# Fitting a minibinder to an AlpA family regulator

A proline sits near the start of a helix on this target, an AlpA family transcriptional regulator from Paracoccaceae, offering a small nonpolar ring to any partner. Around it lie an arginine, a tryptophan, an alanine and two lysines, with strands and a loop nearby.

Target sequence: MFSTHTQETVVGTGPSYVSDQHLAGRYSVSRPTIWAWLKKDPSFPKPVKLSPGCTRWRLDEIEAWEQSRAAA

Starting minibinder, 83 residues: MLEELTLEELYEVFIDLIAEIVDLIEESGDAADLEALERFMDENADVMDKGALSPEEQRRAIEELEKMKEEIKEKVRRKRRAS

Here is the predicted structure of the unmutated complex.
Amino acid sequence: MFSTHTQETVVGTGPSYVSDQHLAGRYSVSRPTIWAWLKKDPSFPKPVKLSPGCTRWRLDEIEAWEQSRAAA
Amino acid sequence: MLEELTLEELYEVFIDLIAEIVDLIEESGDAADLEALERFMDENADVMDKGALSPEEQRRAIEELEKMKEEIKEKVRRKRRAS
């Protein structure tokens, strides 16, 4: 259960990993668009290969990237 | 030409093609092209996973995307002339 909460968000747990499908839904874009961002935007987080067939992004890196873009 | 590239180089060519095709799809405005690219990715479950394909499989994926890219480029060219 993600209950981070309260008035201030506290994040003290280990990383969550998300797929290109998750990110596509999160940003309302296609999966190929996520991979295009990886190539075109040096600040977009690089994924991690957790095992064969399992390439994922760390959610904390995604959230940091979102914050950096919002501050623009 | 592709036979001279390492698997890592082939993967980079492949990802570059994905990015180019996304740009062309945005210009063509044709949702069917996006659906075709997504179907390609679904049918080739390991295609996006670096190192999952053999060099021969990666070259085949590149050739398929190059064909798709050229088809979309023709649509964009026709759209420009029809304007």
């Amino acid at each position: 259960m993600f209950s981070t909460h309260t008035q201030e968000t506290v994040v003290g747990t280990g990383p969550s990993y998300v797929s290109d499908q998750h990110l596509a839904g999160r940003y309302s874009v296609s999966r190929p668009t996520i991979w295009a961002w990886l190539k075109k935007d040096p600040s977009f987080p690089k994924p991690v290969k957790l095992s064969p067939g399992c390439t994922r992004w760390r959610l904390d890196e995604i959230e940091a990237w979102e914050q950096s873009r919002a501050a623009a | 030409m592709l036979e001279e590239l390492t698997l890592e180089e082939l993967y980079e060519v492949f990802i570059d093609l994905i990015a180019e095709i996304v740009d062309l799809i945005e210009e063509s405005g044709d949702a069917a092209d996006l659906e075709a690219l997504e179907r390609f990715m679904d049918e080739n479950a390991d295609v996006m996973d670096k190192g999952a394909l053999s060099p021969e499989e990666q070259r085949r994926a590149i050739e398929e995307l190059e064909k798709m890219k050229e088809e979309i480029k023709e649509k964009v060219r026709r759209k420009r002339r029809a304007s």

All structures and binding outcomes here were computed, and none was checked by experiment.

In the starting model, the binder's first two helices surrounded the target's Pro32. The binder's Asp16, Asp23 and Asp42 formed salt bridges with the target's Lys39, Lys40 and Arg31, respectively. A binder loop reached the target's Trp35, Lys49, Gly53 and Thr55.

## 1. Position 19

With arginine in place of Ala19, the binder was predicted to bind better. In the first helix, alanine had packed against the target's Ala36 and Lys39; arginine also reached Lys40. Its long hydrocarbon stem may have covered enough surface to offset placing a positive charge near lysines. The binder's Asp16 lost its salt bridge, while Asp49 gained one with the target's Lys49. This design became the running best.

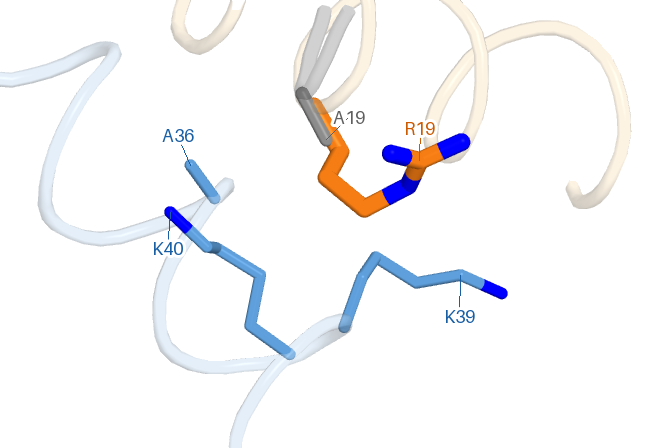
Arginine in place of Ala19, with the old side chain gray, the new one orange and the target's Ala36, Lys39 and Lys40 blue. Here and below, any dashes link polar atoms that lie close in one sampled model; only those that persist from model to model count as bonds in the text.

## 2. Positions 15, 45, 81 and 83

Relative to the running best, leucine in place of Ile15, proline in place of Ala45, alanine in place of Arg81 and glutamine in place of Ser83 were together predicted to bind far better. Only position 15 touched the target steadily: isoleucine had met Trp35 and Lys39, whereas leucine met just Lys39. These contacts did not explain the gain, and this design alone could not credit any one swap. All four were carried forward.

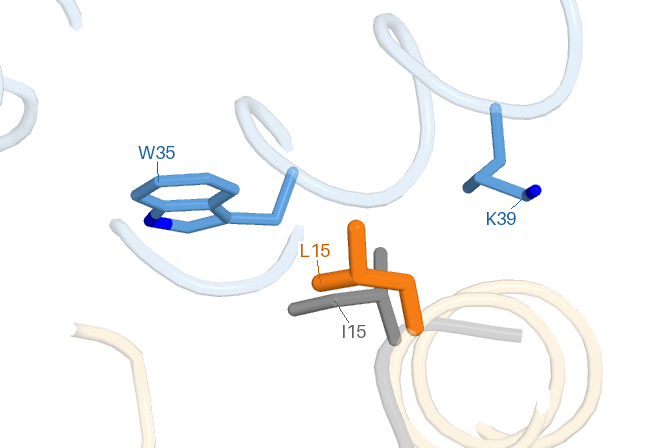
Leucine in place of Ile15, beside the target's Trp35 and Lys39.

## 3. Positions 16, 34, 38 and 49

With tyrosine in place of Asp16, valine in place of Leu34, serine in place of Glu38 and asparagine in place of Asp49, the modelled complex seemed far more loosely bound. No reliable binding arrangement emerged. Asp16 had only grazed the target's Lys39, but Leu34 and Glu38 had covered its Ser30, and Asp49 had paired with its Lys49. Removing three acids facing a basic surface was a plausible cause. The swaps were dropped.

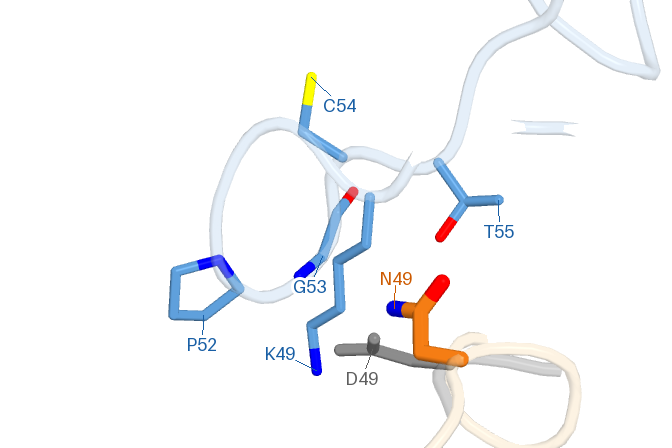
Asparagine in place of Asp49, laid onto the earlier pose near the target's Lys49, Gly53 and Thr55.

## 4. Positions 11, 12, 37 and 42

In silico, a design with tryptophan in place of Tyr11, lysine in place of Glu12, methionine in place of Leu37 and arginine in place of Asp42 fell far below the running best in affinity. Methionine still packed on the target's Pro32, but position 11 lost its light touch on Trp35. Both charge reversals erased salt bridges, to the target's Lys39 and Arg31, and probably introduced repulsion. None was kept.

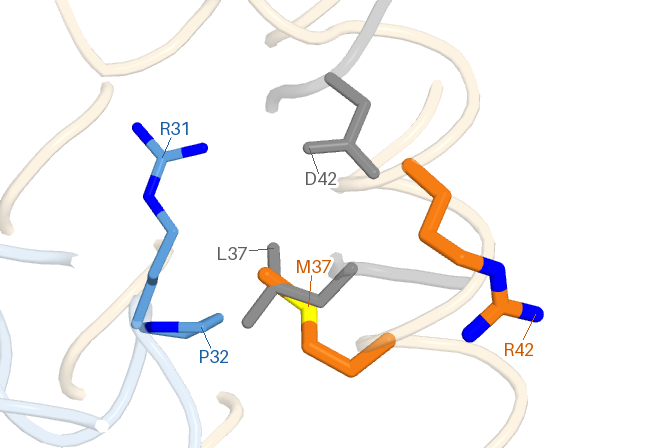
Methionine in place of Leu37 and arginine in place of Asp42, near the target's Arg31 and Pro32.

## 5. Positions 18 and 38

Leucine in place of Ile18 and lysine in place of Glu38 gave a large loss of predicted affinity. The binder could no longer be placed with confidence. Ile18 had brushed the target's Pro32, Trp35 and Ala36, while Glu38 had rested on Ser30 and Pro32. Altered packing or a positive charge near the target's Arg31 could have been responsible. Both swaps were discarded.

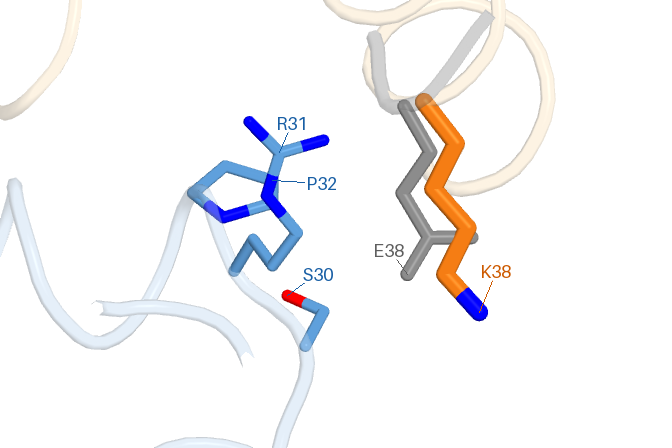
Lysine in place of Glu38, superimposed on the earlier pose beside the target's Ser30, Arg31 and Pro32.

## 6. Positions 12 and 19

With serine in place of Glu12 and valine in place of Arg19, the computed interaction gained strength over the running best. Serine hydrogen-bonded to the target's Lys39 where glutamate had formed a salt bridge, and the binder's Asp16 recovered its own bridge to that lysine. Valine kept arginine's contacts with the target's Ala36, Lys39 and Lys40, perhaps supplying the packing without an unwelcome charge. The pair, whose effects were not separated, entered the running best.

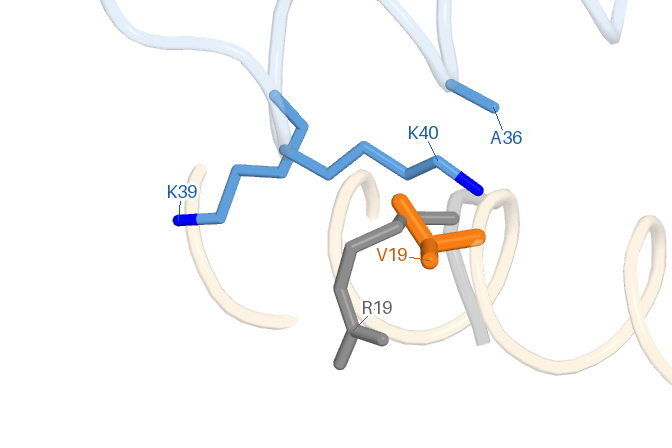
Valine in place of Arg19, facing the target's Ala36, Lys39 and Lys40.

## 7. Position 51

When glutamate was put in place of Gly51, the binder was predicted to bind far worse. This loop position went from no steady contact to packing and a salt bridge with the target's Lys49. However, the binder's Lys50 lost its backbone hydrogen bond to that same residue. Glycine permits backbone angles that other residues resist, so the loop may have needed it. Gly51 stayed.

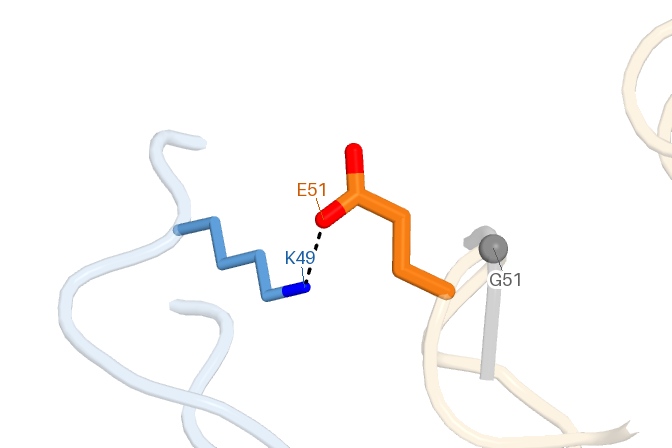
Glutamate in place of Gly51, beside the target's Lys49.

## 8. Positions 16, 41, 42 and 49

Relative to the running best, a design with tyrosine in place of Asp16, tryptophan in place of Met41, glutamate in place of Asp42 and glutamine in place of Asp49 was expected to bind far worse. It yielded no trustworthy pose. The three aspartates had paired with the target's Lys39, Arg31 and Lys49, and Met41 had covered Arg31 and Pro32. Lost charges and added bulk were both plausible causes. The design was set aside.

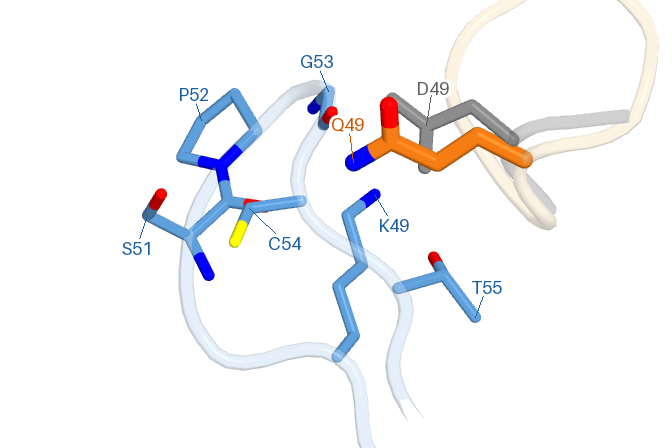
Glutamine in place of Asp49, overlaid on the earlier pose near the target's Lys49, Gly53 and Thr55.

## 9. Positions 12, 23, 38 and 41

With aspartate in place of Ser12, glutamate in place of Asp23, aspartate in place of Glu38 and valine in place of Met41, the predicted complex seemed much looser. Asp12 and Glu23 formed salt bridges with the target's Lys39 and Lys40, but the shortened side chains at 38 and 41 let go of its Pro32 and Arg31, respectively. The binder's Leu34 packing and Asp49 salt bridge also disappeared. These losses apparently outweighed the new ion pair, and nothing was retained.

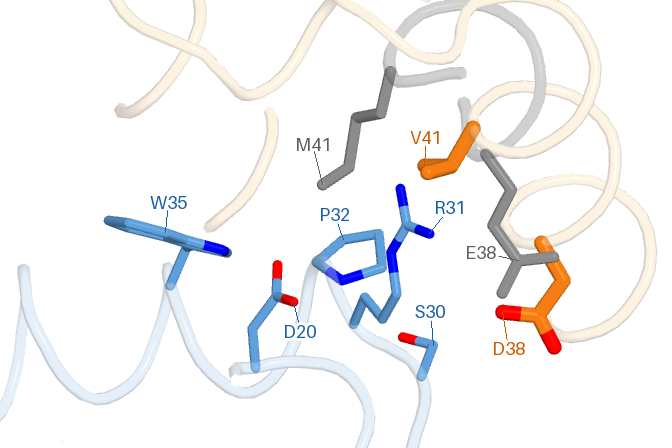
Valine in place of Met41 and aspartate in place of Glu38, near the target's Ser30, Arg31 and Pro32.

## 10. Position 42

With methionine in place of Asp42, affinity in silico declined relative to the running best. The aspartate, in the second helix, had formed a salt bridge with the target's Arg31; methionine made no lasting contact. This single swap suggested that the ion pair was useful, so Asp42 remained.

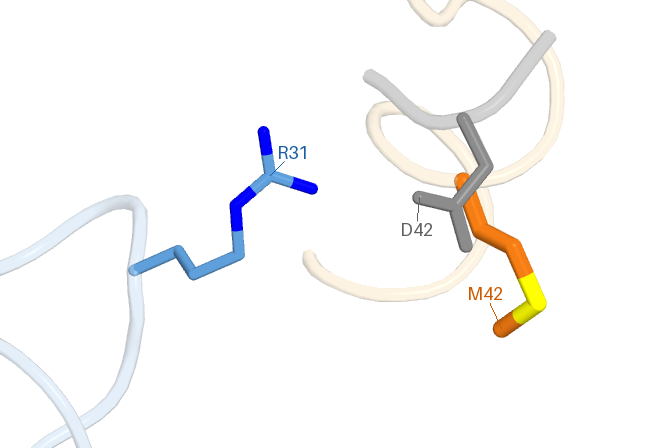
Methionine in place of Asp42, near the target's Arg31.

## 11. Positions 16, 34, 50 and 52

Threonine in place of Asp16, glutamine in place of Leu34, arginine in place of Lys50 and phenylalanine in place of Ala52 brought a large predicted affinity loss. Gln34 and the binder's Asp49 added hydrogen bonds to the target's Ser30 and Thr55, while Phe52 found no steady partner. The salt bridge from position 16 and the backbone bond from position 50 both vanished, probably costing more than was gained. The running best stood.

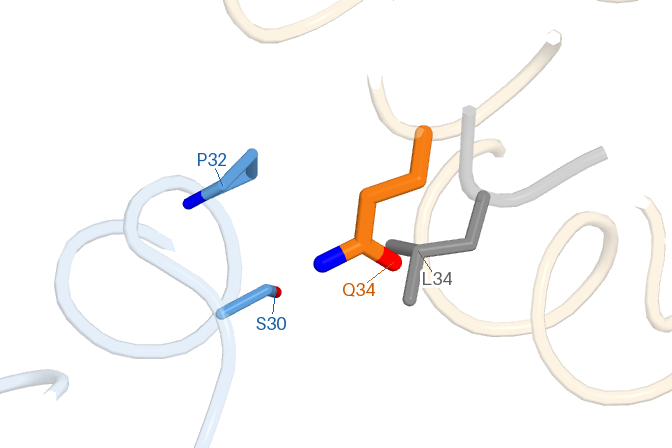
Glutamine in place of Leu34, beside the target's Ser30 and Pro32.

## 12. Position 11

With glycine in place of Tyr11, the modelled interaction lost much of its strength. Tyrosine had only skimmed the target's Trp35, yet removing it shifted the whole pose. The binder's Leu15 and Met41 moved onto Trp35, while its Ser12 and Lys50 lost their hydrogen bonds. Tyrosine may have supported the binder's own fold, and glycine tends to destabilize helices. Tyr11 was kept.

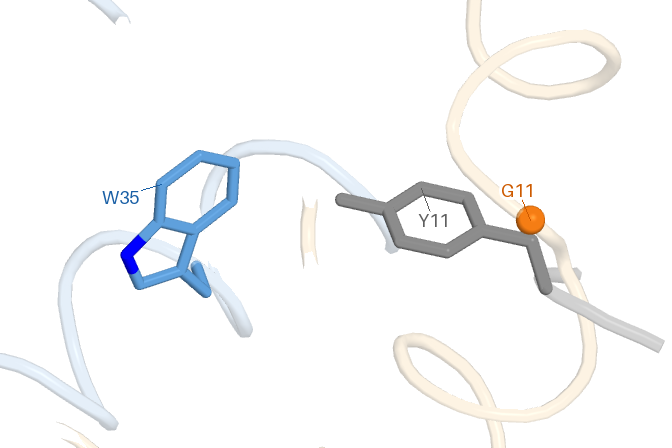
Glycine in place of Tyr11, near the target's Trp35.

## 13. Positions 51 and 58

Given glutamate in place of Gly51 and methionine in place of Gln58, the binder was predicted to bind far worse. Position 58, in the third helix, had no steady target contact either way. Glu51 just brushed the target's Lys49, and the binder's Lys50 again lost its backbone bond, supporting the idea that this loop needed glycine. Neither swap survived.

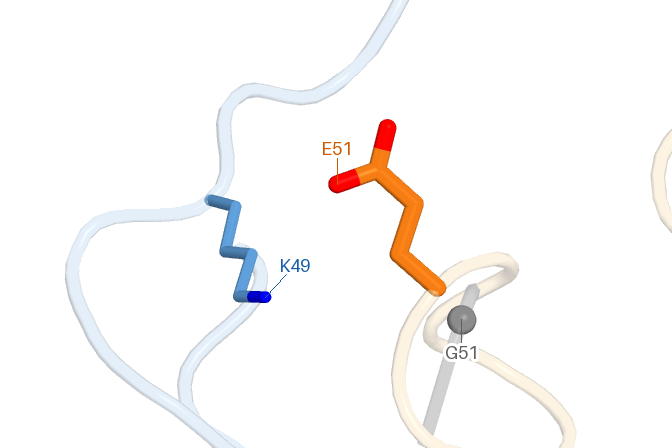
Glutamate in place of Gly51, with the target's Lys49.

## 14. Positions 19 and 52

Relative to the running best, alanine in place of Val19 with leucine in place of Ala52 was predicted to bind worse. Ala19 still met the target's Ala36 and Lys40 but no longer Lys39, and Leu52 added only glancing contact with the target's Pro52 and Gly53. As in design 1, alanine seemed too small for position 19, although the second swap could have contributed. Both were dropped.

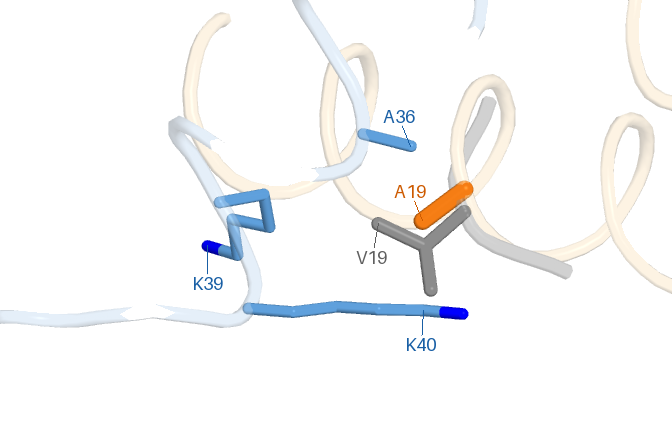
Alanine in place of Val19, facing the target's Ala36, Lys39 and Lys40.

## 15. Position 38

With lysine in place of Glu38, the computed complex seemed more loosely bound. Lysine still packed on the target's Pro32, but the binder's Leu34 lost contact with Ser30. Repulsion from the target's nearby Arg31 was a possible reason. The milder loss than in design 5 hinted that Leu18 had also hurt there, though the backgrounds differed. Glu38 stayed.

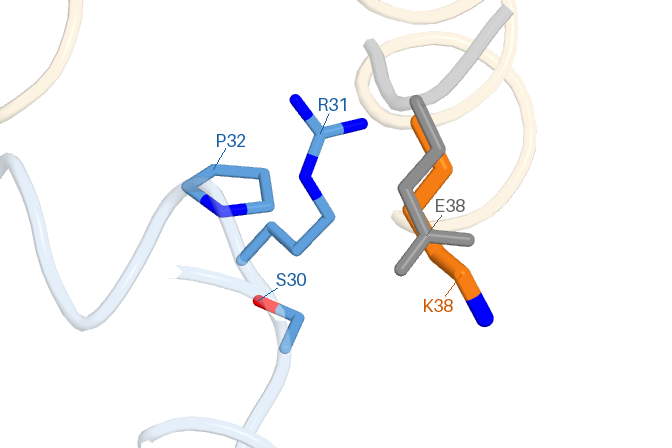
Lysine in place of Glu38, beside the target's Ser30, Arg31 and Pro32.

## 16. Positions 16 and 19

With glutamate in place of Asp16 and phenylalanine in place of Val19, affinity in silico dropped far below the running best. No dependable pose was found. Both original residues had engaged the target's Lys39, and a rigid ring may not have fitted where flexible arginine once did. The longer acid could also have been at fault. Neither was adopted.

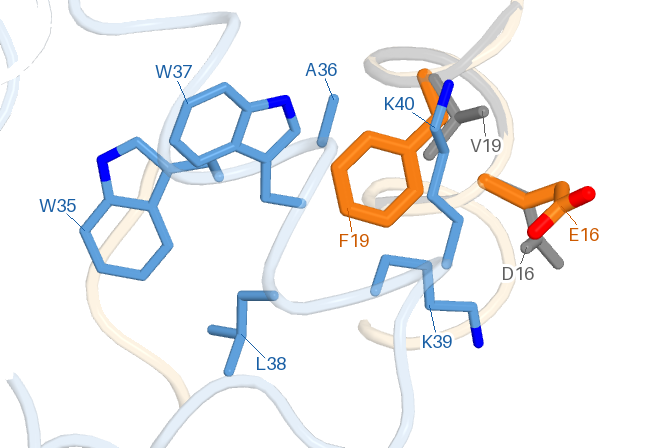
Phenylalanine in place of Val19 and glutamate in place of Asp16, laid onto the earlier pose near the target's Ala36, Lys39 and Lys40.

## 17. Position 15

Isoleucine in place of Leu15 produced a large loss in predicted affinity. Both isomers packed on the target's Lys39, but the binder's Ser12 lost its hydrogen bond to that lysine. Isoleucine branches closer to the backbone and may have disturbed the local fit. This lone reversal suggested that leucine had contributed to the gain in design 2. Leu15 stayed.

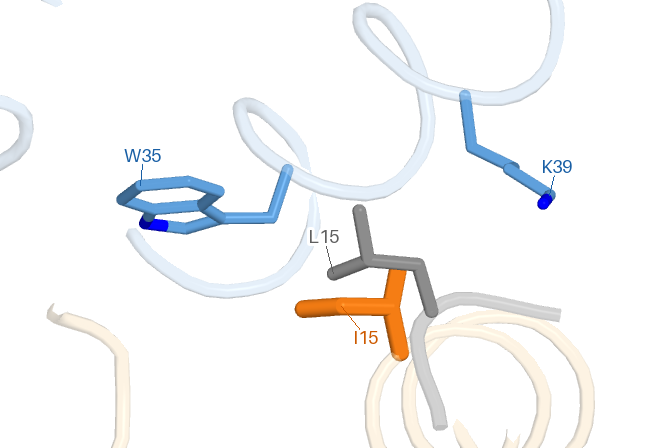
Isoleucine in place of Leu15, beside the target's Trp35 and Lys39.

## What the target wants

Design 6 was the overall best, with a confidently modelled interface and far better predicted binding than the start. It carried Ser12, Leu15, Val19, Pro45, Ala81 and Gln83.

Final sequence: MLEELTLEELYSVFLDLIVEIVDLIEESGDAADLEALERFMDENPDVMDKGALSPEEQRRAIEELEKMKEEIKEKVRRKRAAQ

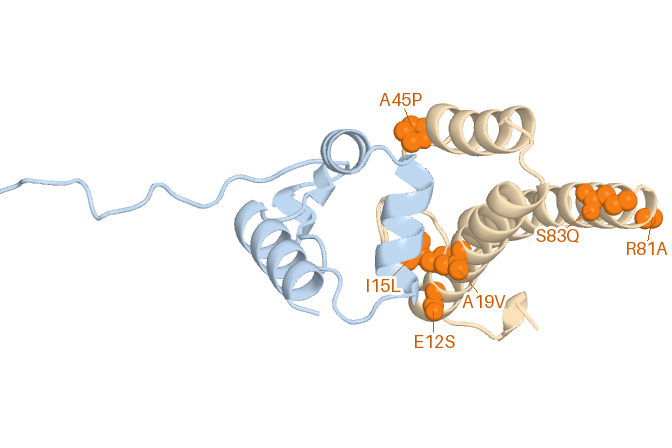
The final complex, with the target pale blue, the binder pale orange and side chains changed from the start as orange spheres.

The predictions favored a nonpolar center bordered by acids. The binder's Val22, Leu37 and Met41 covered the target's Pro32, helped by Glu38, while Leu34 met Ser30 and Met48 met Trp35. Aspartates at binder positions 16, 23, 42 and 49 paired with the target's Lys39, Lys40, Arg31 and Lys49, although only Asp42 was tested alone.

Around the target's Lys39, the models preferred leucine at binder position 15, alongside a hydrogen-bonding serine at 12 and a compact valine at 19. They also favored keeping Tyr11 and Gly51, despite their scant direct contact. They argued against positive charge at 38, removing the acid at 42, isoleucine at 15, and adding a loop salt bridge at the expense of the binder's backbone hydrogen bond to the target's Lys49.